User: The target is the bacterial toxin RelE1: MHRVLFTERARADLDRLHAFLDAKSPRAAKRAVQRIIEGIDLLALFPRSGVIVKGDLRNAFIRFGHSRYVVRYKIDADTVLITRIWHGKEARK

The starting antibody Fv is: VH: EVQLQQSGAELVRAGSSVKMSCKASGYTSTSGLINWVKQRPGQGLEWIGYIYTGNGNTKYNEKFKGKTTLTVDKSSSTAYMQLRSLTSEDSAVYFCARLFFGGDGQPTFYWGQGTTLTVSS VL: DIQMTQTTSSLSASLGDRVTISCRASQDIEKWLNWYQQKPDGTVSLLIYYTSKLASGVPSRFSGSGSGTDYSLTISNLEQEDIATYFCQQRDDYPFTFGGGTKLEIK

Computed backbone of the complex, before any changes:
Amino acid sequence: MHRVLFTERARADLDRLHAFLDAKSPRAAKRAVQRIIEGIDLLALFPRSGVIVKGDLRNAFIRFGHSRYVVRYKIDADTVLITRIWHGKEARK
Amino acid sequence: EVQLQQSGAELVRAGSSVKMSCKASGYTSTSGLINWVKQRPGQGLEWIGYIYTGNGNTKYNEKFKGKTTLTVDKSSSTAYMQLRSLTSEDSAVYFCARLFFGGDGQPTFYWGQGTTLTVSS
Amino acid sequence: DIQMTQTTSSLSASLGDRVTISCRASQDIEKWLNWYQQKPDGTVSLLIYYTSKLASGVPSRFSGSGSGTDYSLTISNLEQEDIATYFCQQRDDYPFTFGGGTKLEIK
């Protein structure tokens, strides 16, 4: 079973995503973060389930209602390291 | 470890204004929601509002909207709360509390030590 | 505004006891309920978030439960350091209101 860790940049991404939703609905903000964390916990069980994007980096997709969040991560020994998180409608490469 | 350091106690005259600060230190990301809370002596807690330090966006409890202004200095990671037109009802301890996501992604709140404001007639 | 009620303002118990502190919301808050501890010196810390999730570093003798409008904090095996005032706060909707607090004393 892999442990999950967030880089400092991934934690800042969570802050940004939470704050954006919280301005509209505090309930939506909390549920979205909860859903993202739950989806990331599945990576500890199925670490290779994400789509390879470059080198050892992978993307996993988390649904929340009609929205999608993208989680960028890599597998380092027994660790799933979350490097970035963003909303599917944000411009990312 | 994350610590919130608040500015020192203030003694000010009624009718004036005051500006107090809240600064995060330790291992933190640069952005977060900083909440402000009022506690009058022998009374409960009141949520004043928050500011997101990433872009300065605020949300206020309507009760405090004409009384308070929340600002941030992004370069120093310092949040400020200004109270205007002070009355004795503004005498209280004011806390800041910041939402953090830890290395495991779980949320928490860290509280500052509080700033005591005394408003004299 | 969502009103939060802690009907017990003061509670006295013995070391080793199990105590339960209640918190009631004026409407369903969907478990978005936090518990805070304020020590006699005035310092405040998070104990529990989302009704039942323990904050980092909080002893396992603290637990939370509830749903809808009714929530509780349970402290088992009371210790001297548990002398404090305990506040609930809903974070379901603005303004994020607090209960009136329950002061715990140990004899």

How does it sit?

Reply: Mostly along a target helix. Heavy Phe101 lies against target Leu14, Asp15, His18 and Val33, while heavy Gly103 hydrogen-bonds backbone to backbone with target Phe6. Heavy Tyr50 and light Tyr94 hydrogen-bond to target Asp22. Light Glu30 and Asp92 form salt bridges with target Arg27, and Glu30 also reaches Arg31.

All structures and binding outcomes here are computer predictions, not measurements. Numbering is sequential along each chain, and each round is compared with the incumbent, the best design so far.

User: What does heavy Leu33Ile do in CDR-H1?

Reply: The modelled interface deteriorates sharply. Leu33 rests on target Ala19, and the variant has no reliable pose. Isoleucine branches closer to the backbone, which may fit poorly here.

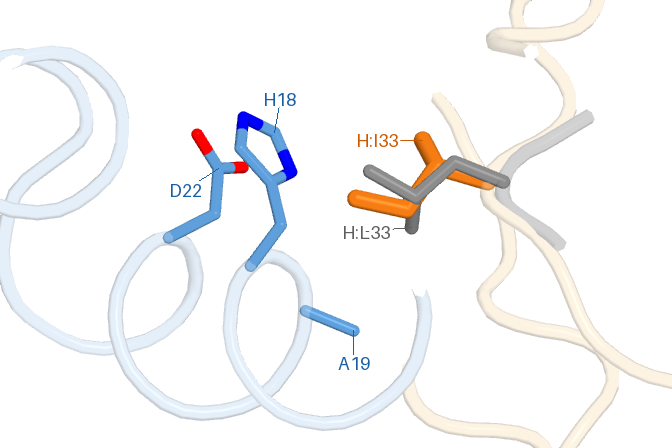
Heavy Leu33Ile near target His18, Ala19 and Asp22, with the old side chain gray, the new one orange and target residues blue. These views use one predicted model apiece and draw its polar contacts as dashes; the text counts only contacts that most of the models share.

User: And heavy Tyr50Trp in CDR-H2?

Reply: Predicted binding hardly changes, so the incumbent stays. Tryptophan loses the hydrogen bond to target Asp22 but packs against Asp22 and Ala23, perhaps an even trade.

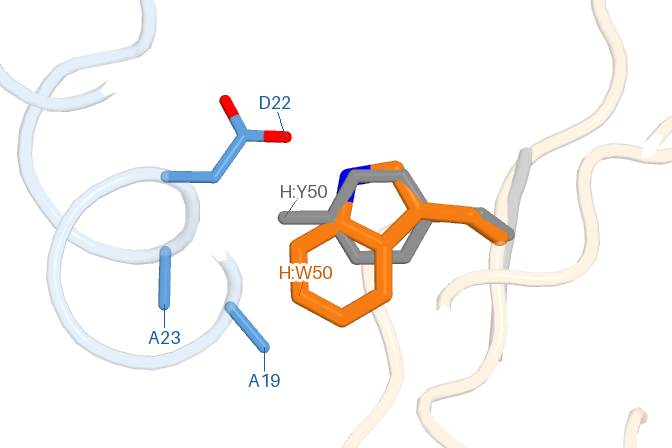
Heavy Tyr50Trp beside target Ala19, Asp22 and Ala23.

User: What about heavy Gly32His/Phe101Lys?

Reply: It is predicted to bind far more weakly, and no convincing pose emerges. Lysine puts a charge into Phe101's partly hydrophobic site, and histidine adds bulk near target Asp15. Either could be responsible.

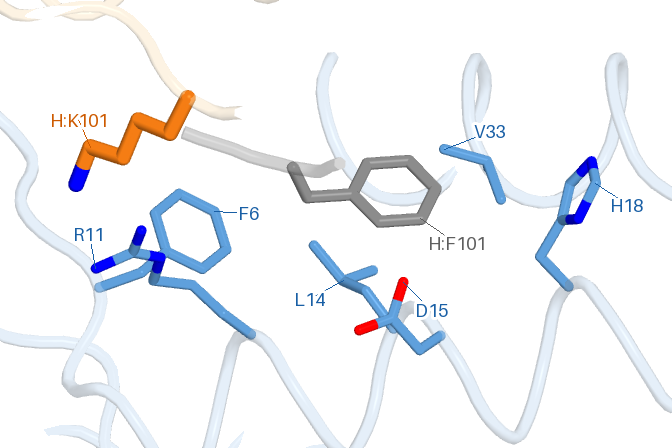
Heavy Phe101Lys, overlaid on the earlier pose, with target Phe6, Arg11, Leu14, Asp15, His18 and Val33.

User: Heavy Gly32Asp?

Reply: The modelled interface deteriorates severely, leaving the pose uncertain. Gly32 only grazes target Asp15, so an aspartate might crowd or repel that acid.

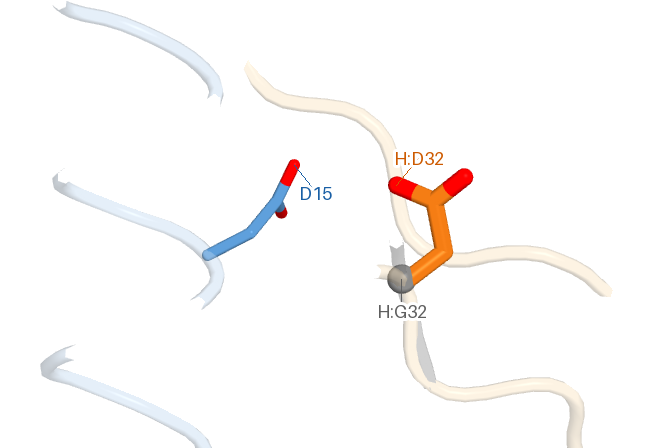
Heavy Gly32Asp, overlaid on the earlier pose, near target Asp15.

User: How does light Tyr94His fare in CDR-L3?

Reply: It is predicted to bind much more tightly and becomes the incumbent. Histidine keeps a hydrogen bond to target Asp22 and the packing on Pro26. The smaller ring may fit better, though the contacts alone don't explain so large a gain.

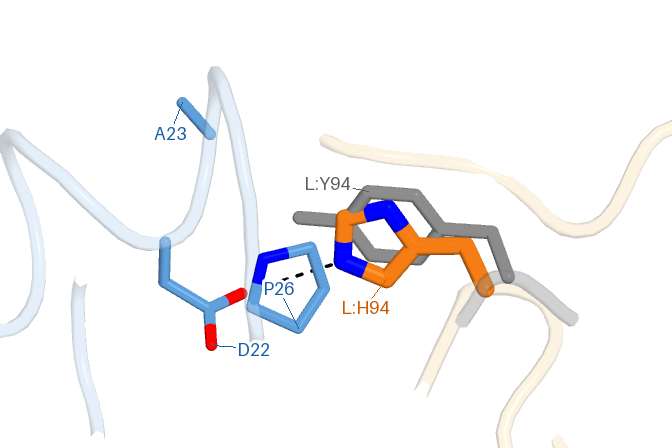
Light Tyr94His beside target Asp22, Ala23 and Pro26.

User: And heavy Gly32Glu?

Reply: The modelled interface deteriorates. Glutamate finds no lasting partner, although heavy Ser31 gains a hydrogen bond to the backbone of target Ala12. As with aspartate, bulk or charge near target Asp15 may be the problem.

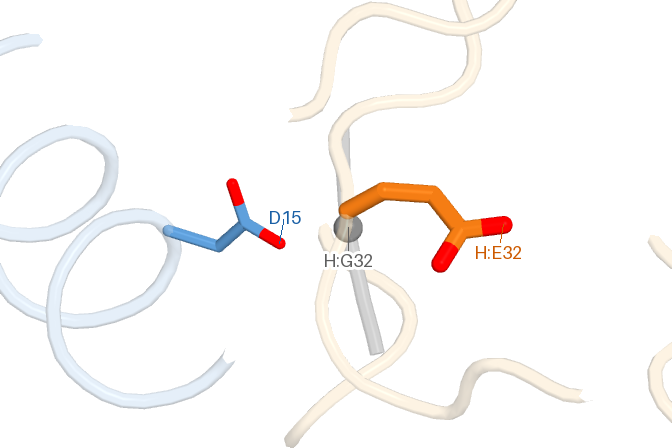
Heavy Gly32Glu near target Asp15.

User: What about heavy Gly105Ser/light Tyr50Val?

Reply: Predicted binding is far weaker. Heavy Gly105 brushes target Phe6, Leu14 and Ile37, and light Tyr50 brushes Gln34. Neither replacement keeps steady contact. Such faint contacts hardly explain the drop, and the two mutations can't be separated.

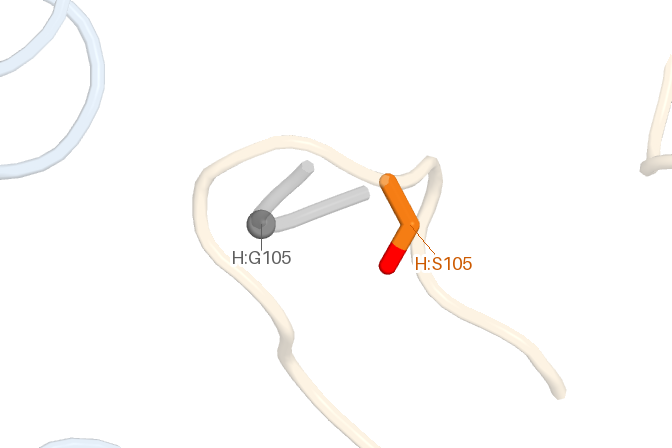
Heavy Gly105Ser, with the old binder overlaid on the new pose and no target residue close enough to draw.

User: Heavy Asp104Glu, in CDR-H3?

Reply: The modelled interface holds level, and the incumbent remains. Aspartate just skims target Phe6, whereas the longer glutamate forms a salt bridge with Arg3. Such pairs often add little if exposed to water.

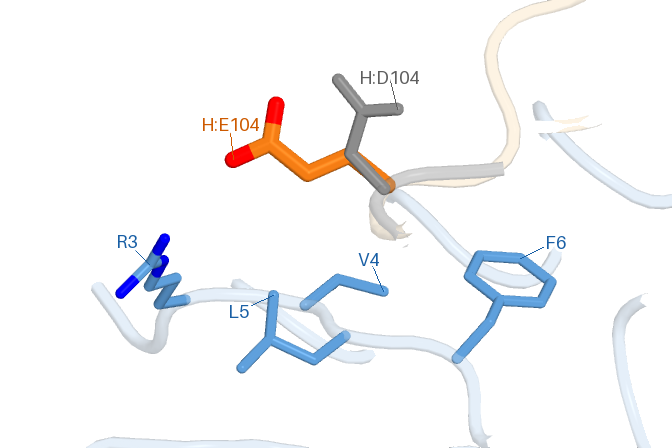
Heavy Asp104Glu beside target Arg3, Val4, Leu5 and Phe6.

User: How about heavy Phe101Asp?

Reply: It is predicted to bind much more weakly, with no dependable pose. A small acid probably cannot replace the ring's packing on target Leu14 and Val33, and it would sit near negatively charged Asp15.

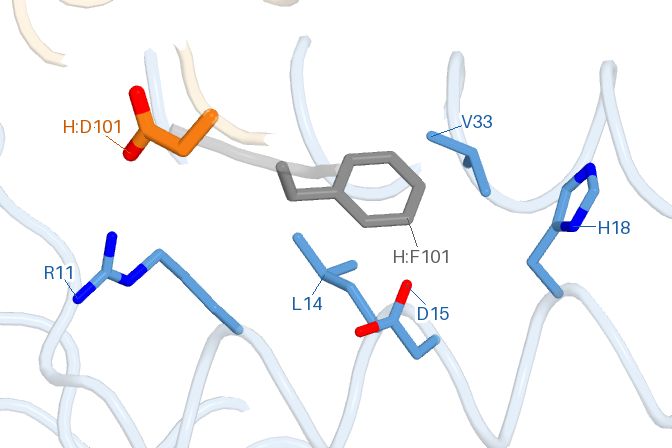
Heavy Phe101Asp, overlaid on the earlier pose, with target Arg11, Leu14, Asp15, His18 and Val33.

User: And light Phe96Arg in CDR-L3?

Reply: Here the modelled interface deteriorates. Arginine gains a salt bridge with target Asp22, but gives up the packing on Pro26 and approaches positively charged Lys30. Those costs seem to outweigh the gain.

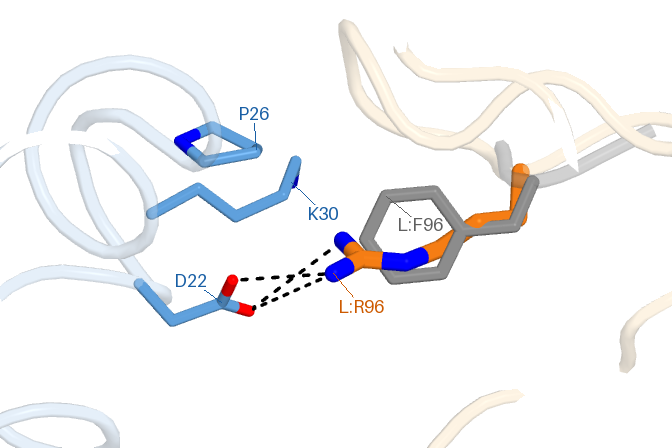
Light Phe96Arg among target Asp22, Pro26 and Lys30.

User: What does heavy Phe101Asp/light Phe96Asn do?

Reply: Predicted binding falls steeply, and the pose is unresolved. The rings that meet target Leu14, Val33 and Pro26 are both gone. Heavy Phe101Asp causes a large loss alone, so this says little about the asparagine.

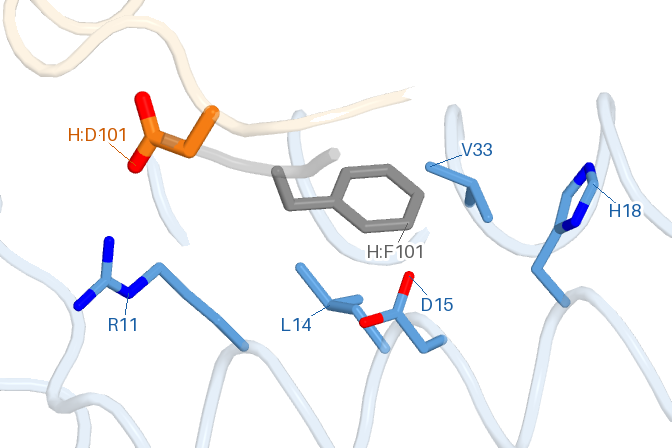
Heavy Phe101Asp, overlaid on the earlier pose, near target Arg11, Leu14, Asp15, His18 and Val33.

User: Heavy Leu99His, in CDR-H3?

Reply: The modelled interface improves greatly, making this the incumbent. Both leucine and histidine pack against target His18. A flat, polar ring may suit that neighbor better, but the unchanged contact leaves the cause open.

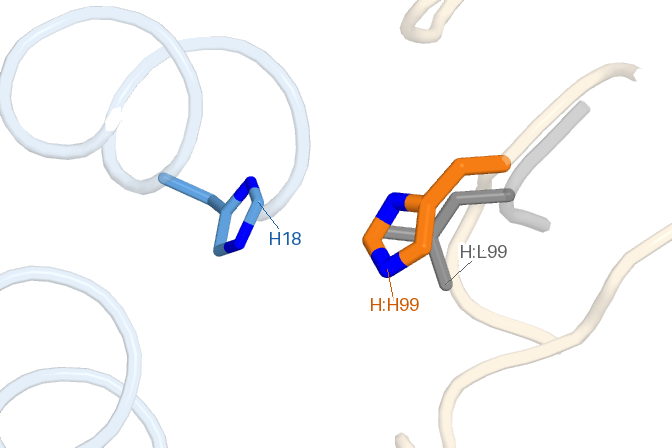
Heavy Leu99His beside target His18.

User: What about heavy Gly103Phe/Thr108Tyr?

Reply: The pair is predicted to bind more tightly and is carried forward. Phe103 keeps the backbone bond to target Phe6 and adds packing on Thr7, Glu8 and Arg11. Heavy Ser29 gains a hydrogen bond to target Glu8, and heavy Phe101 regains a backbone bond to Arg11. However, heavy His99 leaves target His18, and heavy Arg98 nears the like-charged Arg11.

Position 108 makes no steady contact before or after. The new packing is a plausible cause, but neither mutation is tested alone.

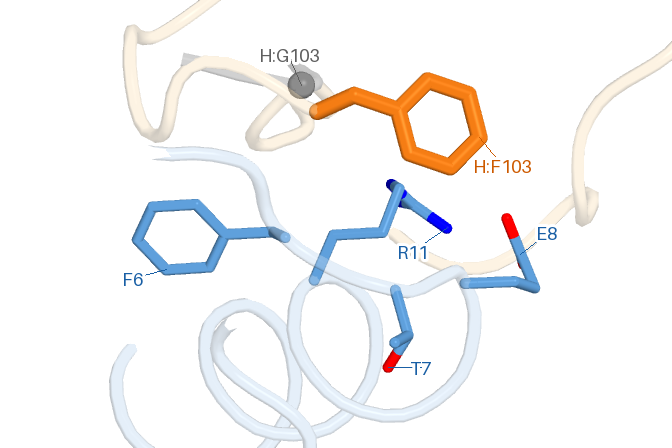
Heavy Gly103Phe beside target Phe6, Thr7, Glu8 and Arg11.

User: And heavy Phe103Tyr?

Reply: Predicted binding is essentially unchanged, so phenylalanine stays. Tyrosine keeps the same contacts and adds a hydrogen bond to target Glu8, which may merely replace one with water.

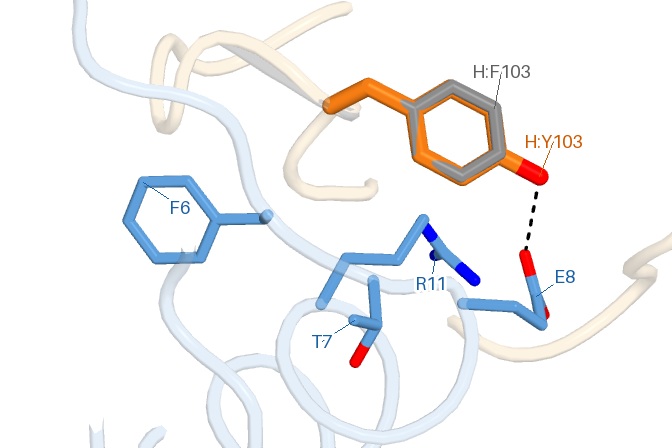
Heavy Phe103Tyr beside target Phe6, Thr7, Glu8 and Arg11.

User: How does heavy Phe101Thr/light Tyr50Val fare?

Reply: The modelled interface deteriorates drastically. Threonine keeps the backbone bonds to target Arg11 and Asp15, touches Leu14 and adds a hydrogen bond to Asp15, but no longer reaches His18 or Val33. Valine loses the slight contact with target Gln34, and heavy Ser29 loses its bond to Glu8. The missing Phe101 ring probably matters, though light Tyr50Val also appears in an earlier large loss.

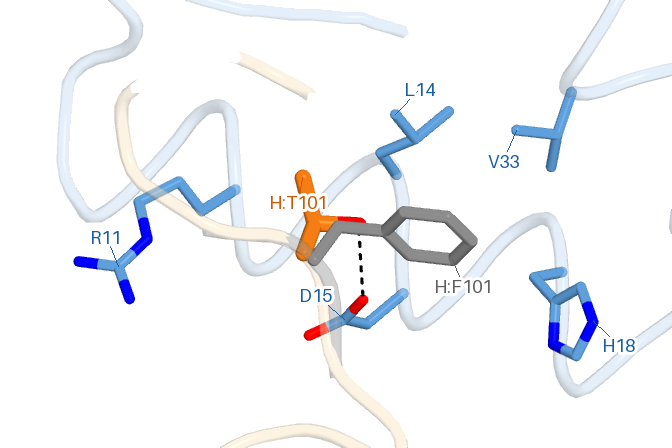
Heavy Phe101Thr with target Arg11, Leu14, Asp15, His18 and Val33.

User: Light Glu30Lys, in CDR-L1?

Reply: The modelled interface is about as good as before, and the incumbent stands. The salt bridges to target Arg27 and Arg31 vanish, and lysine sits near Arg27's positive charge. Light Asp92 and Asp93 gain packing on that arginine, which may compensate.

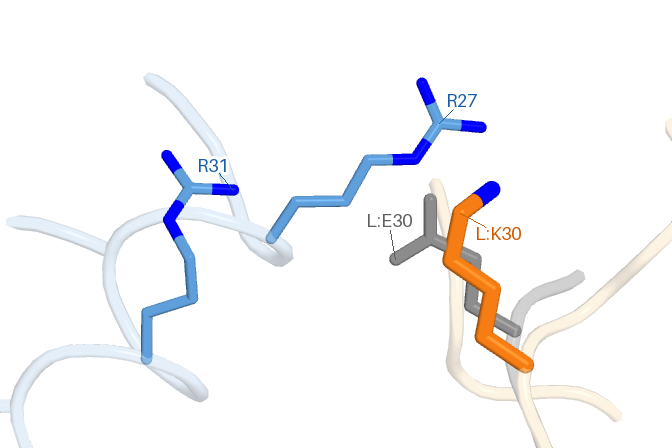
Light Glu30Lys near target Arg27 and Arg31.

User: And heavy Phe101Leu?

Reply: It is predicted to bind more weakly. Leucine keeps the backbone bonds and still meets target Leu14, His18 and Val33, but loses packing on Asp15. Heavy Phe103 also loses its backbone bond to target Phe6, and light Glu30 its salt bridge to Arg31. Hydrophobicity alone seems insufficient without the ring's size and shape.

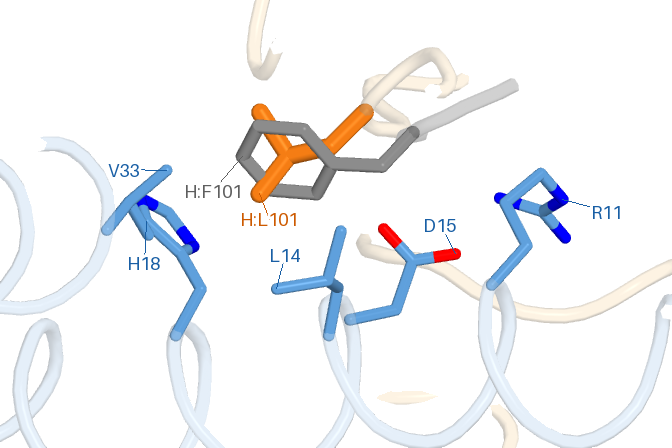
Heavy Phe101Leu with target Arg11, Leu14, Asp15, His18 and Val33.

User: Which design is best overall?

Reply: The one with heavy Leu99His/Gly103Phe/Thr108Tyr and light Tyr94His. It has a confidently modelled pose and is predicted to bind far more tightly than the start.

Its sequence is: VH: EVQLQQSGAELVRAGSSVKMSCKASGYTSTSGLINWVKQRPGQGLEWIGYIYTGNGNTKYNEKFKGKTTLTVDKSSSTAYMQLRSLTSEDSAVYFCARHFFGFDGQPYFYWGQGTTLTVSS VL: DIQMTQTTSSLSASLGDRVTISCRASQDIEKWLNWYQQKPDGTVSLLIYYTSKLASGVPSRFSGSGSGTDYSLTISNLEQEDIATYFCQQRDDHPFTFGGGTKLEIK

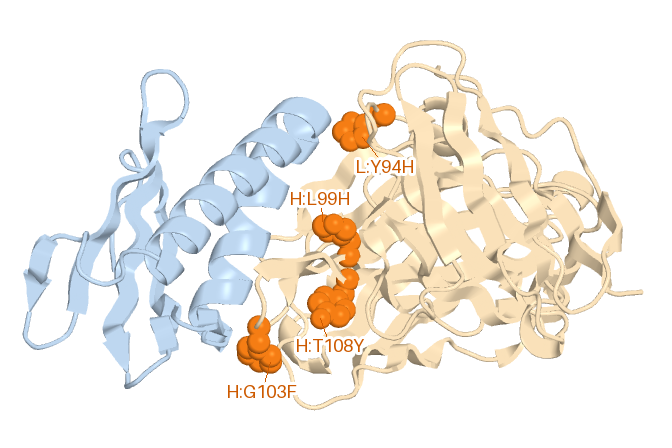
The final complex, with the target pale blue, the binder pale orange and side chains that differ from the start as orange spheres.

User: What does this target want from a binder?

Reply: The predictions favor phenylalanine at heavy 101, against target Leu14, Asp15, His18 and Val33. They also favor an aromatic ring at light 96, on target Pro26, and histidine at light 94, bonding to target Asp22. Histidine is preferred at heavy 99, for unclear reasons.

With heavy Tyr108 present, phenylalanine and tyrosine serve equally at heavy 103, packing along target Thr7, Glu8 and Arg11 while the backbone bonds to Phe6. Heavy 50 accepts tyrosine or tryptophan, and light 30 tolerates either charge.

The predictions disfavor smaller or charged residues at heavy 101, acids in place of heavy Gly32, and isoleucine in place of heavy Leu33. Added salt bridges bring no predicted gain, and trading ring packing for one at light 96 weakens the modelled interface.